The starting design was an antibody Fv directed against ribosomal protein L7/L12 from Vibrionaceae.

Target sequence: MQKSQLIAEQKFNVLLTAADGKKVDIIQAVKDATGLSLIESKSVVENLPAVLREKLPKAEAETLEKALEAAGAAVEIKPVQ

Starting design: VH: EVKLEESGGGLVQPGGSMKLSCVASGITFSKSIASWVRQSPEKGLEWVAEIEPKSENYATHYAASVKGRFTISRDDSKSSVYLQMNNLRPEDTGIYYCTTIAFDSDAPEYWGQGTSLTVSS VL: DIVLTQSPASLAVSLGQRATISCRASESDSDSPYSTVNWFQQRPGQPPKLLIYATKNLESGVPARFSGSGSGTDFSLNIHPMEEDDTAMYFCQQYRNGRSTFGGGTKLEIK

Here is the predicted structure of the unmutated complex.
Amino acid sequence: MQKSQLIAEQKFNVLLTAADGKKVDIIQAVKDATGLSLIESKSVVENLPAVLREKLPKAEAETLEKALEAAGAAVEIKPVQ
Amino acid sequence: EVKLEESGGGLVQPGGSMKLSCVASGITFSKSIASWVRQSPEKGLEWVAEIEPKSENYATHYAASVKGRFTISRDDSKSSVYLQMNNLRPEDTGIYYCTTIAFDSDAPEYWGQGTSLTVSS
Amino acid sequence: DIVLTQSPASLAVSLGQRATISCRASESDSDSPYSTVNWFQQRPGQPPKLLIYATKNLESGVPARFSGSGSGTDFSLNIHPMEEDDTAMYFCQQYRNGRSTFGGGTKLEIK
């Protein structure tokens, strides 16, 4: 069996690295992305950098990145090792 | 200056009811989460309930120890949060603090001075 | 439910020395990379006052001799140098799954 036929889909982590935009908008975007409560989402935004989601398919990670960047956040997408 | 002023505490028999109130000033109360936290020598600090702002459809959450007996509510026009406490037990005895959290600032979680509740025969 | 375990329950520290208070969260959710704690100070006869939020951020007006650190399930509050005004109860707090939990408290006093 060739190795290429068994390669699992590459997964990605999404990191929130800065929140220079409007804090309330970024908190809401984090809440929408994670399902966390409003208070928990505020705590995430106040303790950066933070891993926001783990092991996402590439398309899903990119969609999330766009939503967070639209709210004024800085985001990094990193492949899972 | 932010002020949270609790009222409504006192002495009550087991099985009785009591309603606590807290009035906030110096903050945009309608955009804050409001909570009740109690303190006793036996249990220390214990979160009791919270009610979220209108933007979160006034969602409520309760500690397991009070769920079904206590009801948190708010009146944004009066900058007030309430705690209706039914079927009170001796273990509900303590000082009850009103707290608030804002989401668009690094401002502190604000706490009132507390109101005392004693549940005893 | 999350349990926050503080240690020690009581601590006496000489003036000018370092006080360290530990807060450990029970493991309840392996998918919680967002864990933070807040730290509160309570002087006798007063309500709790926020010192540190989101693990490491000093609240406005809190002296720089207070600091917070930690991640995952293990968190610490440090006070250095210890001053007379620091005699108080100290509590950690965590929000998780729409709930809040407090540690059992640490009584800190001058040796």

All structures and binding outcomes were computed rather than measured in the laboratory. Residues are numbered sequentially along each chain, not by an antibody convention.

The Fv sat mainly on the target's helices. VH Ile33, Pro53, Ile101 and Phe103 together covered target Leu38, Ile39 and Lys42, while VH Glu56 and Asp106 formed salt bridges with target Lys31 and Lys23, respectively. VL Tyr34 lay against target Leu36, Val44 and Leu52, VL Tyr95 and Asn97 met target Ile39 and Glu40, and VL Thr36, Tyr53, Ala54 and Asn57 bordered target Glu46 and Asn47. This design was the first baseline, and each variant was built on, and compared with, the best design so far.

## VL Ala54Asp

VL Ala54Asp, in CDR-L2, gave a poorer predicted binder. Alanine had rested against target Glu46, whereas the variant could not be placed with confidence. Repulsion between neighbouring carboxylates was a plausible cause, and alanine was retained.

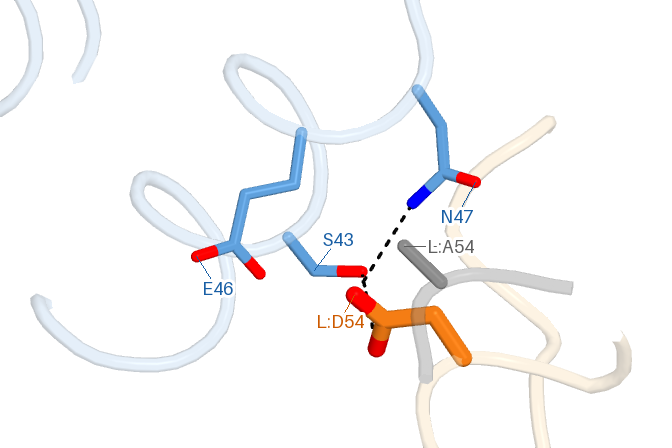
VL Ala54Asp, with the old side chain in gray, the new in orange, and target Ser43, Glu46 and Asn47 in blue. Here and below, any dashes link polar atoms that lie close in one sampled model; the description keeps to bonds found in a majority of the models.

## VL Tyr34Phe

With VL Tyr34Phe, in CDR-L1, the Fv was a better predicted binder and became the baseline. Removing the hydroxyl cost a hydrogen bond to the target Leu52 backbone, but the ring kept its packing partners and added target Thr34 and Val51. This largely nonpolar patch apparently preferred a fully hydrophobic ring. Elsewhere, VH Ser105 lost a backbone hydrogen bond to target Lys23.

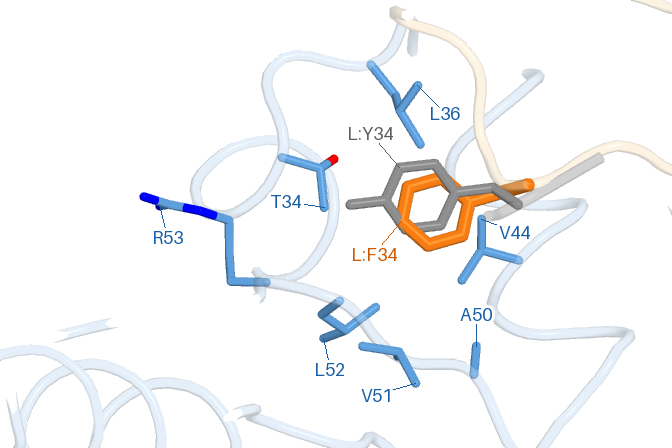
VL Tyr34Phe among target Thr34, Leu36, Val44, Val51 and Leu52.

## VH Phe103Val

VH Phe103Val, in CDR-H3, left predicted binding about the same and was not kept. Phenylalanine had touched target Ile27, Leu38, Ile39 and Lys42; valine held only Leu38 and Lys42, and VH Glu56 stopped packing against target Lys31. New contacts may have compensated: VH Asp104 met target Val24, and VL Lys56 hydrogen-bonded to the target Leu48 backbone.

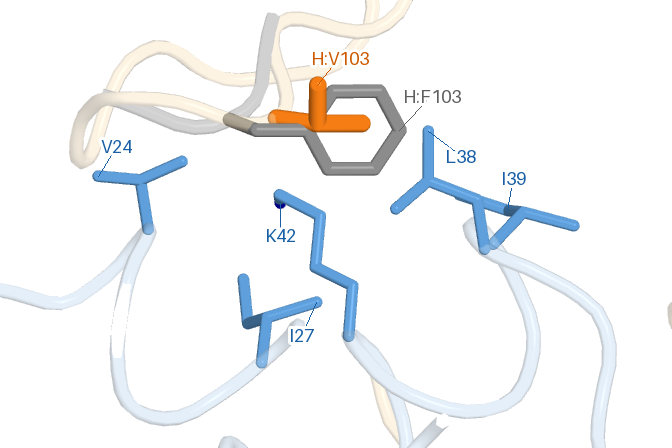
VH Phe103Val with target Ile27, Leu38, Ile39 and Lys42.

## VH Pro108Ser

VH Pro108Ser produced a better predicted binder and was carried forward. Neither residue at this CDR-H3 position touched the target consistently, and VH Glu56 lost its packing against target Lys31, so the contacts did not explain the gain. Releasing proline's backbone constraint may have helped the loop settle.

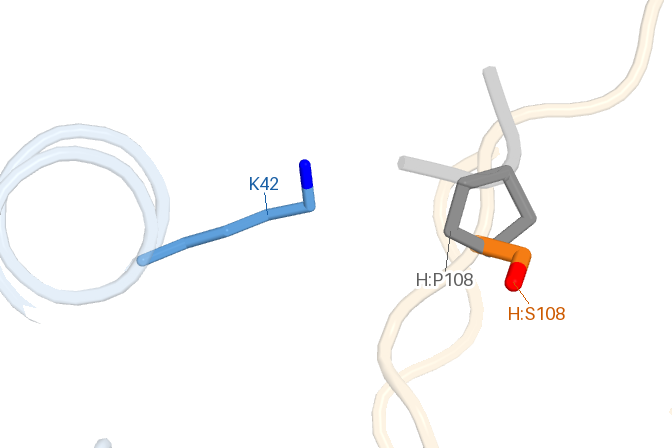
VH Pro108Ser with target Lys42.

## VH Phe103Met

The VH Phe103Met variant was a poorer predicted binder. In the new baseline the ring contacted target Ile27, Leu38 and Lys42, and methionine missed Lys42. VH Glu56 also shifted its packing from target Leu38 to Lys31. Since the tolerated valine had kept target Lys42, contact with that lysine may have mattered.

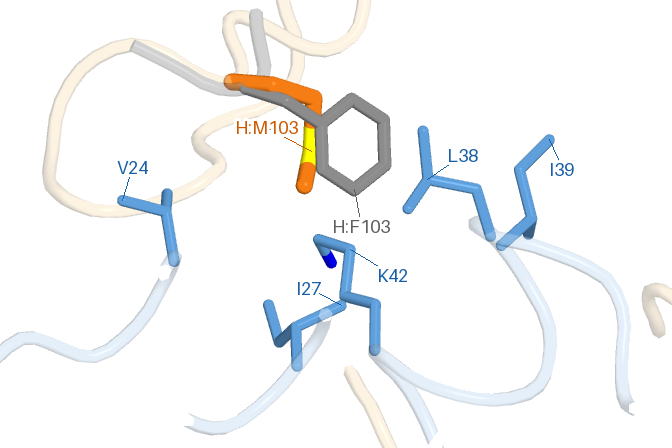
VH Phe103Met beside target Ile27, Leu38 and Lys42.

## VH Phe103His

VH Phe103His made the Fv a far poorer predicted binder. No reliable bound arrangement emerged to replace the packing against target Ile27, Leu38 and Lys42. Although aromatic, histidine was probably too polar for this hydrocarbon-rich surface.

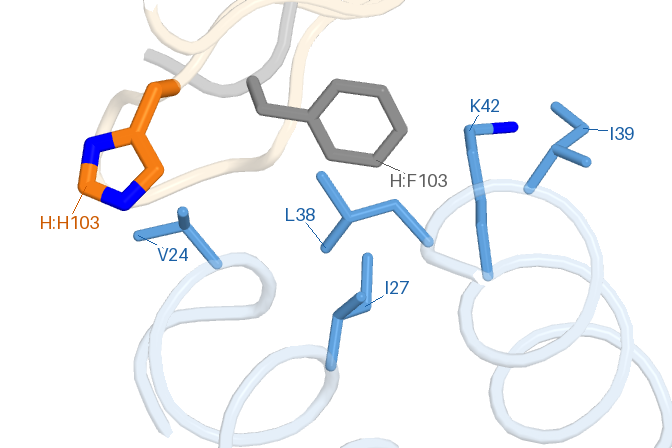
VH Phe103His with target Ile27, Leu38 and Lys42.

## VH Phe103Trp

VH Phe103Trp yielded a far poorer predicted binder, leaving phenylalanine in place. The indole kept target Ile27 and Leu38 and reached Val24 but, like methionine, lost Lys42. Added packing of VL Phe34 against target Val51 and Leu52 did not rescue it. Where the side chain lay seemed more important than its hydrophobic bulk.

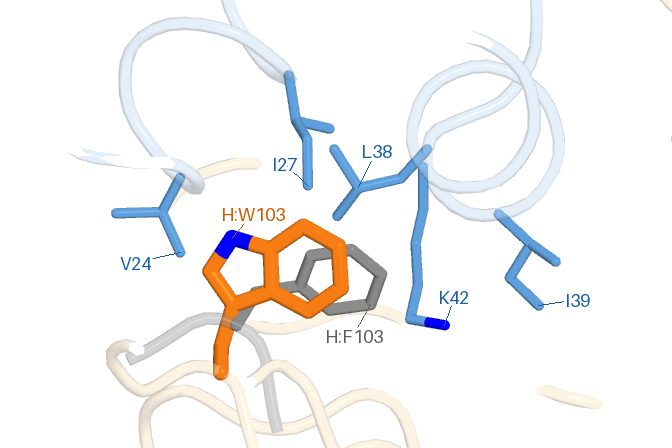
VH Phe103Trp with target Val24, Ile27, Leu38 and Lys42.

## VL Gly98Tyr

VL Gly98Tyr, in CDR-L3, gave a better predicted binder and was adopted into the baseline. Glycine had made no persistent contact, whereas tyrosine lay against Ser37 in a target loop. VL Phe34 also regained target Val51 and Leu52. The ring presumably extended the interface over surface that glycine could not reach.

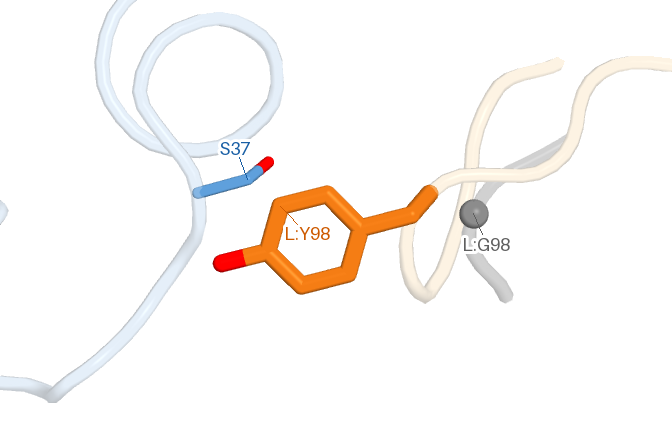
VL Gly98Tyr beside target Ser37.

## VH Ile101Val

With VH Ile101Val, in CDR-H3, the Fv was a far poorer predicted binder. Isoleucine had packed against target Ile39 and Lys42, and the variant's placement was uncertain. So large a penalty for a side chain one carbon shorter suggested that close filling of this site was important.

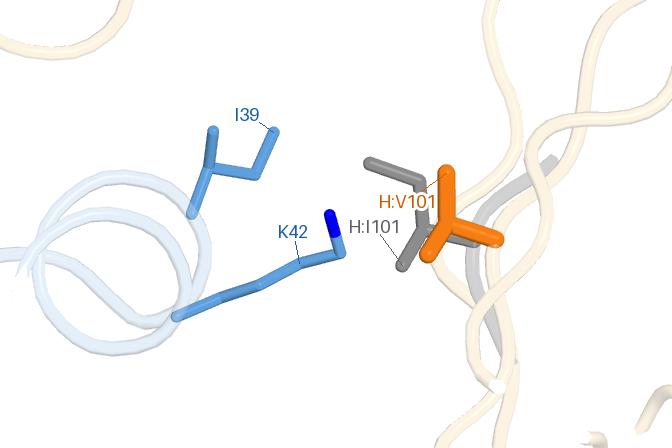
VH Ile101Val laid onto the earlier design's pose, with target Ile39 and Lys42.

## VH Ser105Glu

VH Ser105Glu made no appreciable difference to predicted binding and was set aside. Like serine, glutamate only grazed target Lys23 and Val24 from CDR-H3. The added negative charge formed no salt bridge with the lysine.

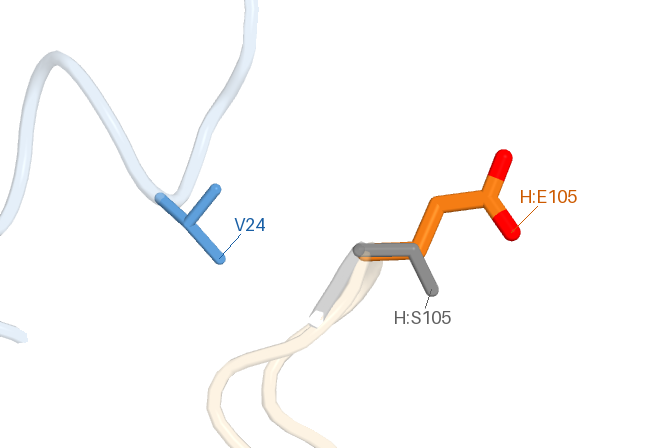
VH Ser105Glu with target Val24.

## VH Ala102Val

The VH Ala102Val variant was a comparable predicted binder, so alanine stayed. Neither residue engaged the target steadily, although neighbouring VH Phe103 gained contact with target Ile39. This CDR-H3 side chain probably pointed away from the interface.

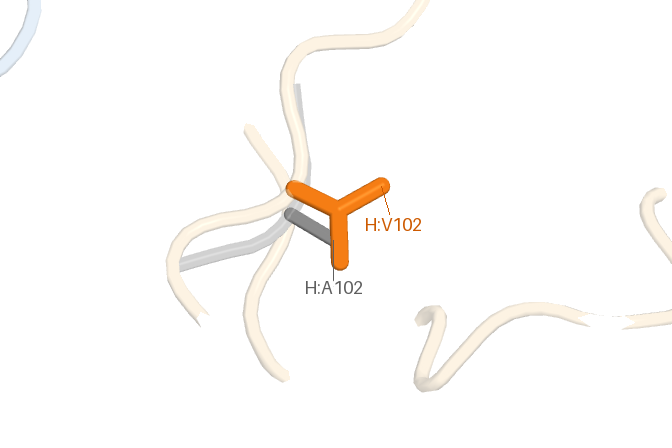
VH Ala102Val, with no target residue close enough to be drawn.

## VH Ser105Asn

After VH Ser105Asn, predicted binding was essentially unchanged, and the baseline stood. Asparagine brushed target Lys23 and Val24 as serine had, and its amide found no hydrogen-bonding partner on the target.

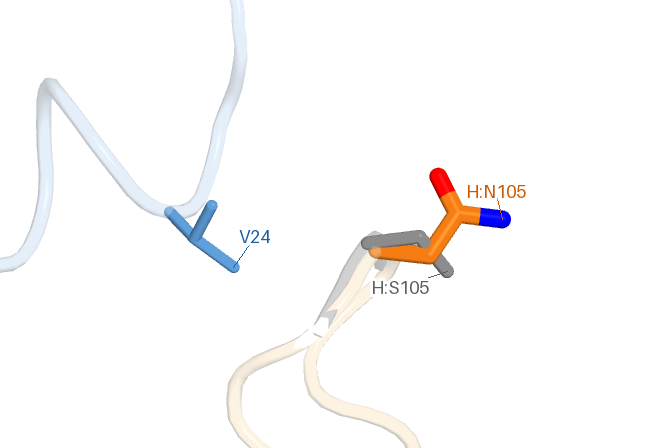
VH Ser105Asn near target Val24.

## VL Arg96Glu

VL Arg96Glu, in CDR-L3, resulted in a far poorer predicted binder. Arginine had only skimmed target Glu40, yet with glutamate that contact vanished, the Fv shifted on the target, and VL Tyr95 also lost Glu40. Because charges act beyond direct contact, the reversal may have turned attraction to this acidic residue into repulsion.

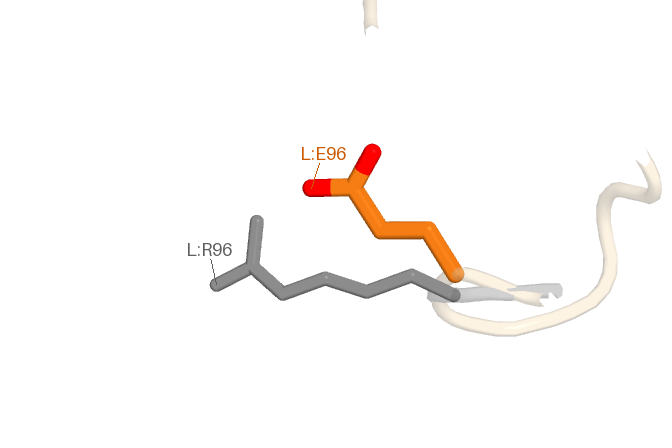
VL Arg96Glu, with the old binder laid onto the new pose and no target residue near enough to be drawn.

## VL Tyr98Ser

VL Tyr98Ser gave a poorer predicted binder. Serine did not sustain the tyrosine's contact with target Ser37, which suggested that a hydroxyl on a short side chain could not stand in for the ring.

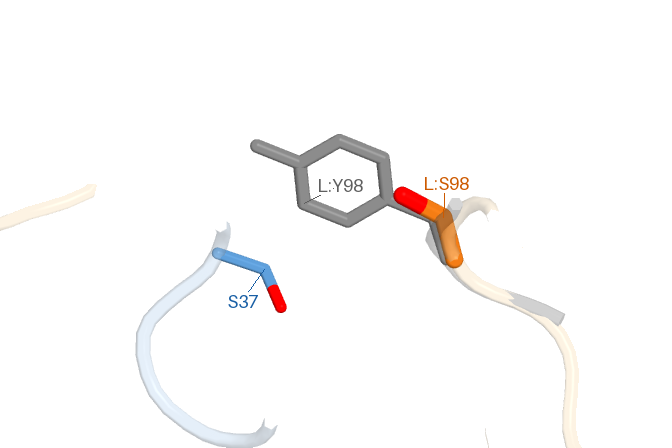
VL Tyr98Ser with target Ser37.

## VL Tyr98Asn

The VL Tyr98Asn variant was a poorer predicted binder, and tyrosine was retained. Packing against target Ser37 dwindled to a glancing touch, although VH Glu56 again packed against target Lys31. Together with glycine and serine, asparagine pointed to a need for a larger surface here.

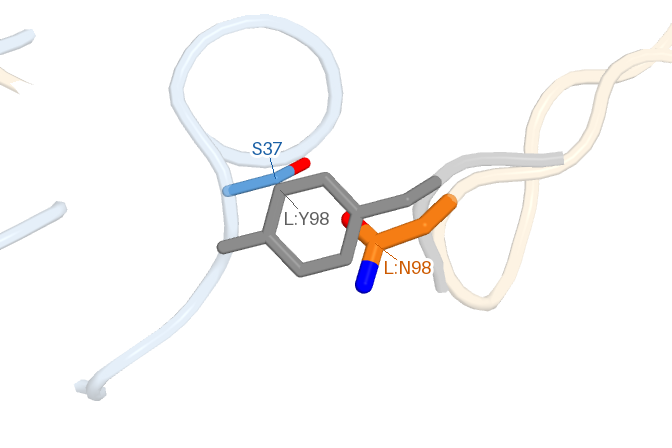
VL Tyr98Asn near target Ser37.

## VL Lys56Leu

VL Lys56Leu, in CDR-L2, was about neutral for predicted binding and was not adopted. Lysine had leaned on target Asn47, which leucine scarcely reached. A new backbone hydrogen bond between VL Ala54 and that asparagine, and packing of VH Glu56 against target Lys31, may have offset the loss.

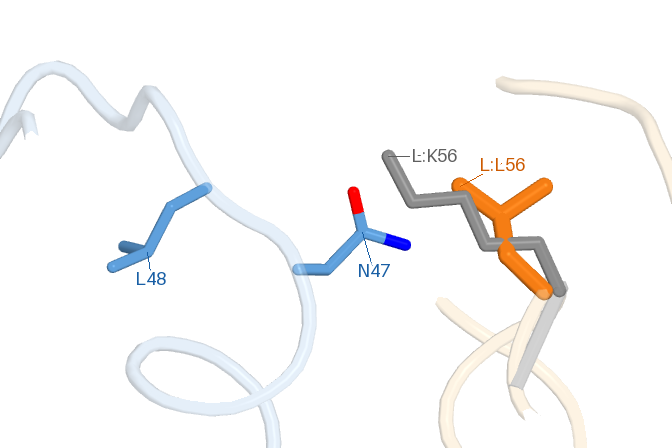
VL Lys56Leu with target Asn47 and Leu48.

## VH Ser105Val

VH Ser105Val gave a similar predicted binder, and serine remained. Contact with target Lys23 and Val24 stayed marginal, while VH Glu56 gained packing against target Lys31 and VL Phe34 lost target Leu52. The position seemed too peripheral for side-chain chemistry to matter much.

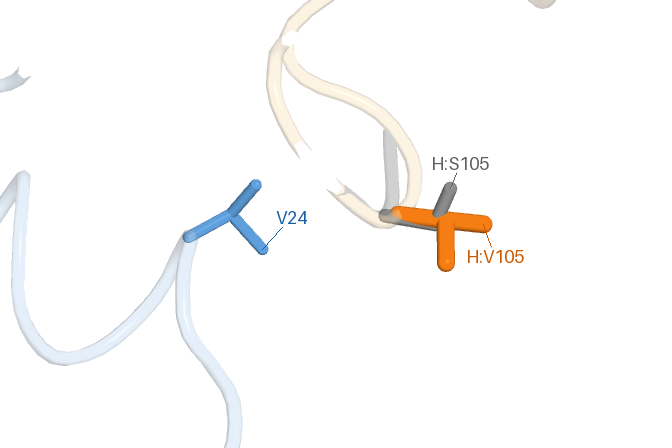
VH Ser105Val beside target Val24.

## The resulting design

The best design combined VH Pro108Ser with VL Tyr34Phe/Gly98Tyr. It was a far better predicted binder than the starting Fv, and its interface was modelled with confidence.

Final design: VH: EVKLEESGGGLVQPGGSMKLSCVASGITFSKSIASWVRQSPEKGLEWVAEIEPKSENYATHYAASVKGRFTISRDDSKSSVYLQMNNLRPEDTGIYYCTTIAFDSDASEYWGQGTSLTVSS VL: DIVLTQSPASLAVSLGQRATISCRASESDSDSPFSTVNWFQQRPGQPPKLLIYATKNLESGVPARFSGSGSGTDFSLNIHPMEEDDTAMYFCQQYRNYRSTFGGGTKLEIK

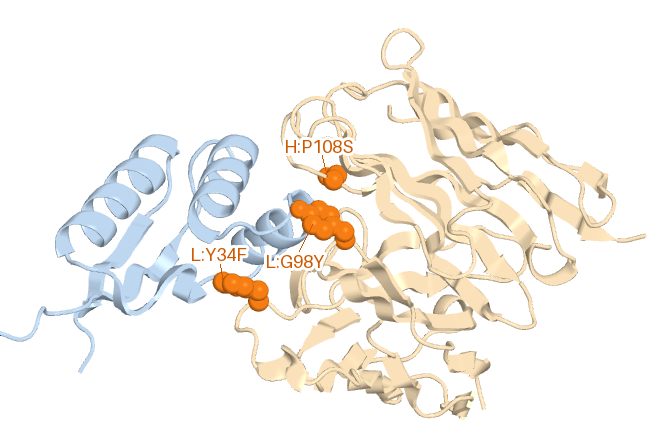
The final complex, with the target in pale blue, the binder in pale orange and the substituted side chains as orange spheres.

The predictions favored hydrophobic coverage of target Ile27, Leu38, Ile39 and Lys42, with isoleucine at VH 101 and phenylalanine at VH 103, where valine was tolerated. They also favored phenylalanine at VL 34 against target Leu36, Val44, Val51 and Leu52, tyrosine at VL 98 against target Ser37, and serine over proline at VH 108, for reasons that remained unclear. Polar contacts from VH Glu56 and Asp106 and VL Asn57 and Asn97 surrounded this packing, but those positions were not varied.

The substitutions tried at VH 102, VH 105 and VL 56 offered no predicted advantage. The predictions disfavored shortening VH 101, placing methionine, histidine or tryptophan at VH 103, using small residues at VL 98, and introducing acidic side chains at VL 54 or VL 96, near target Glu46 and Glu40.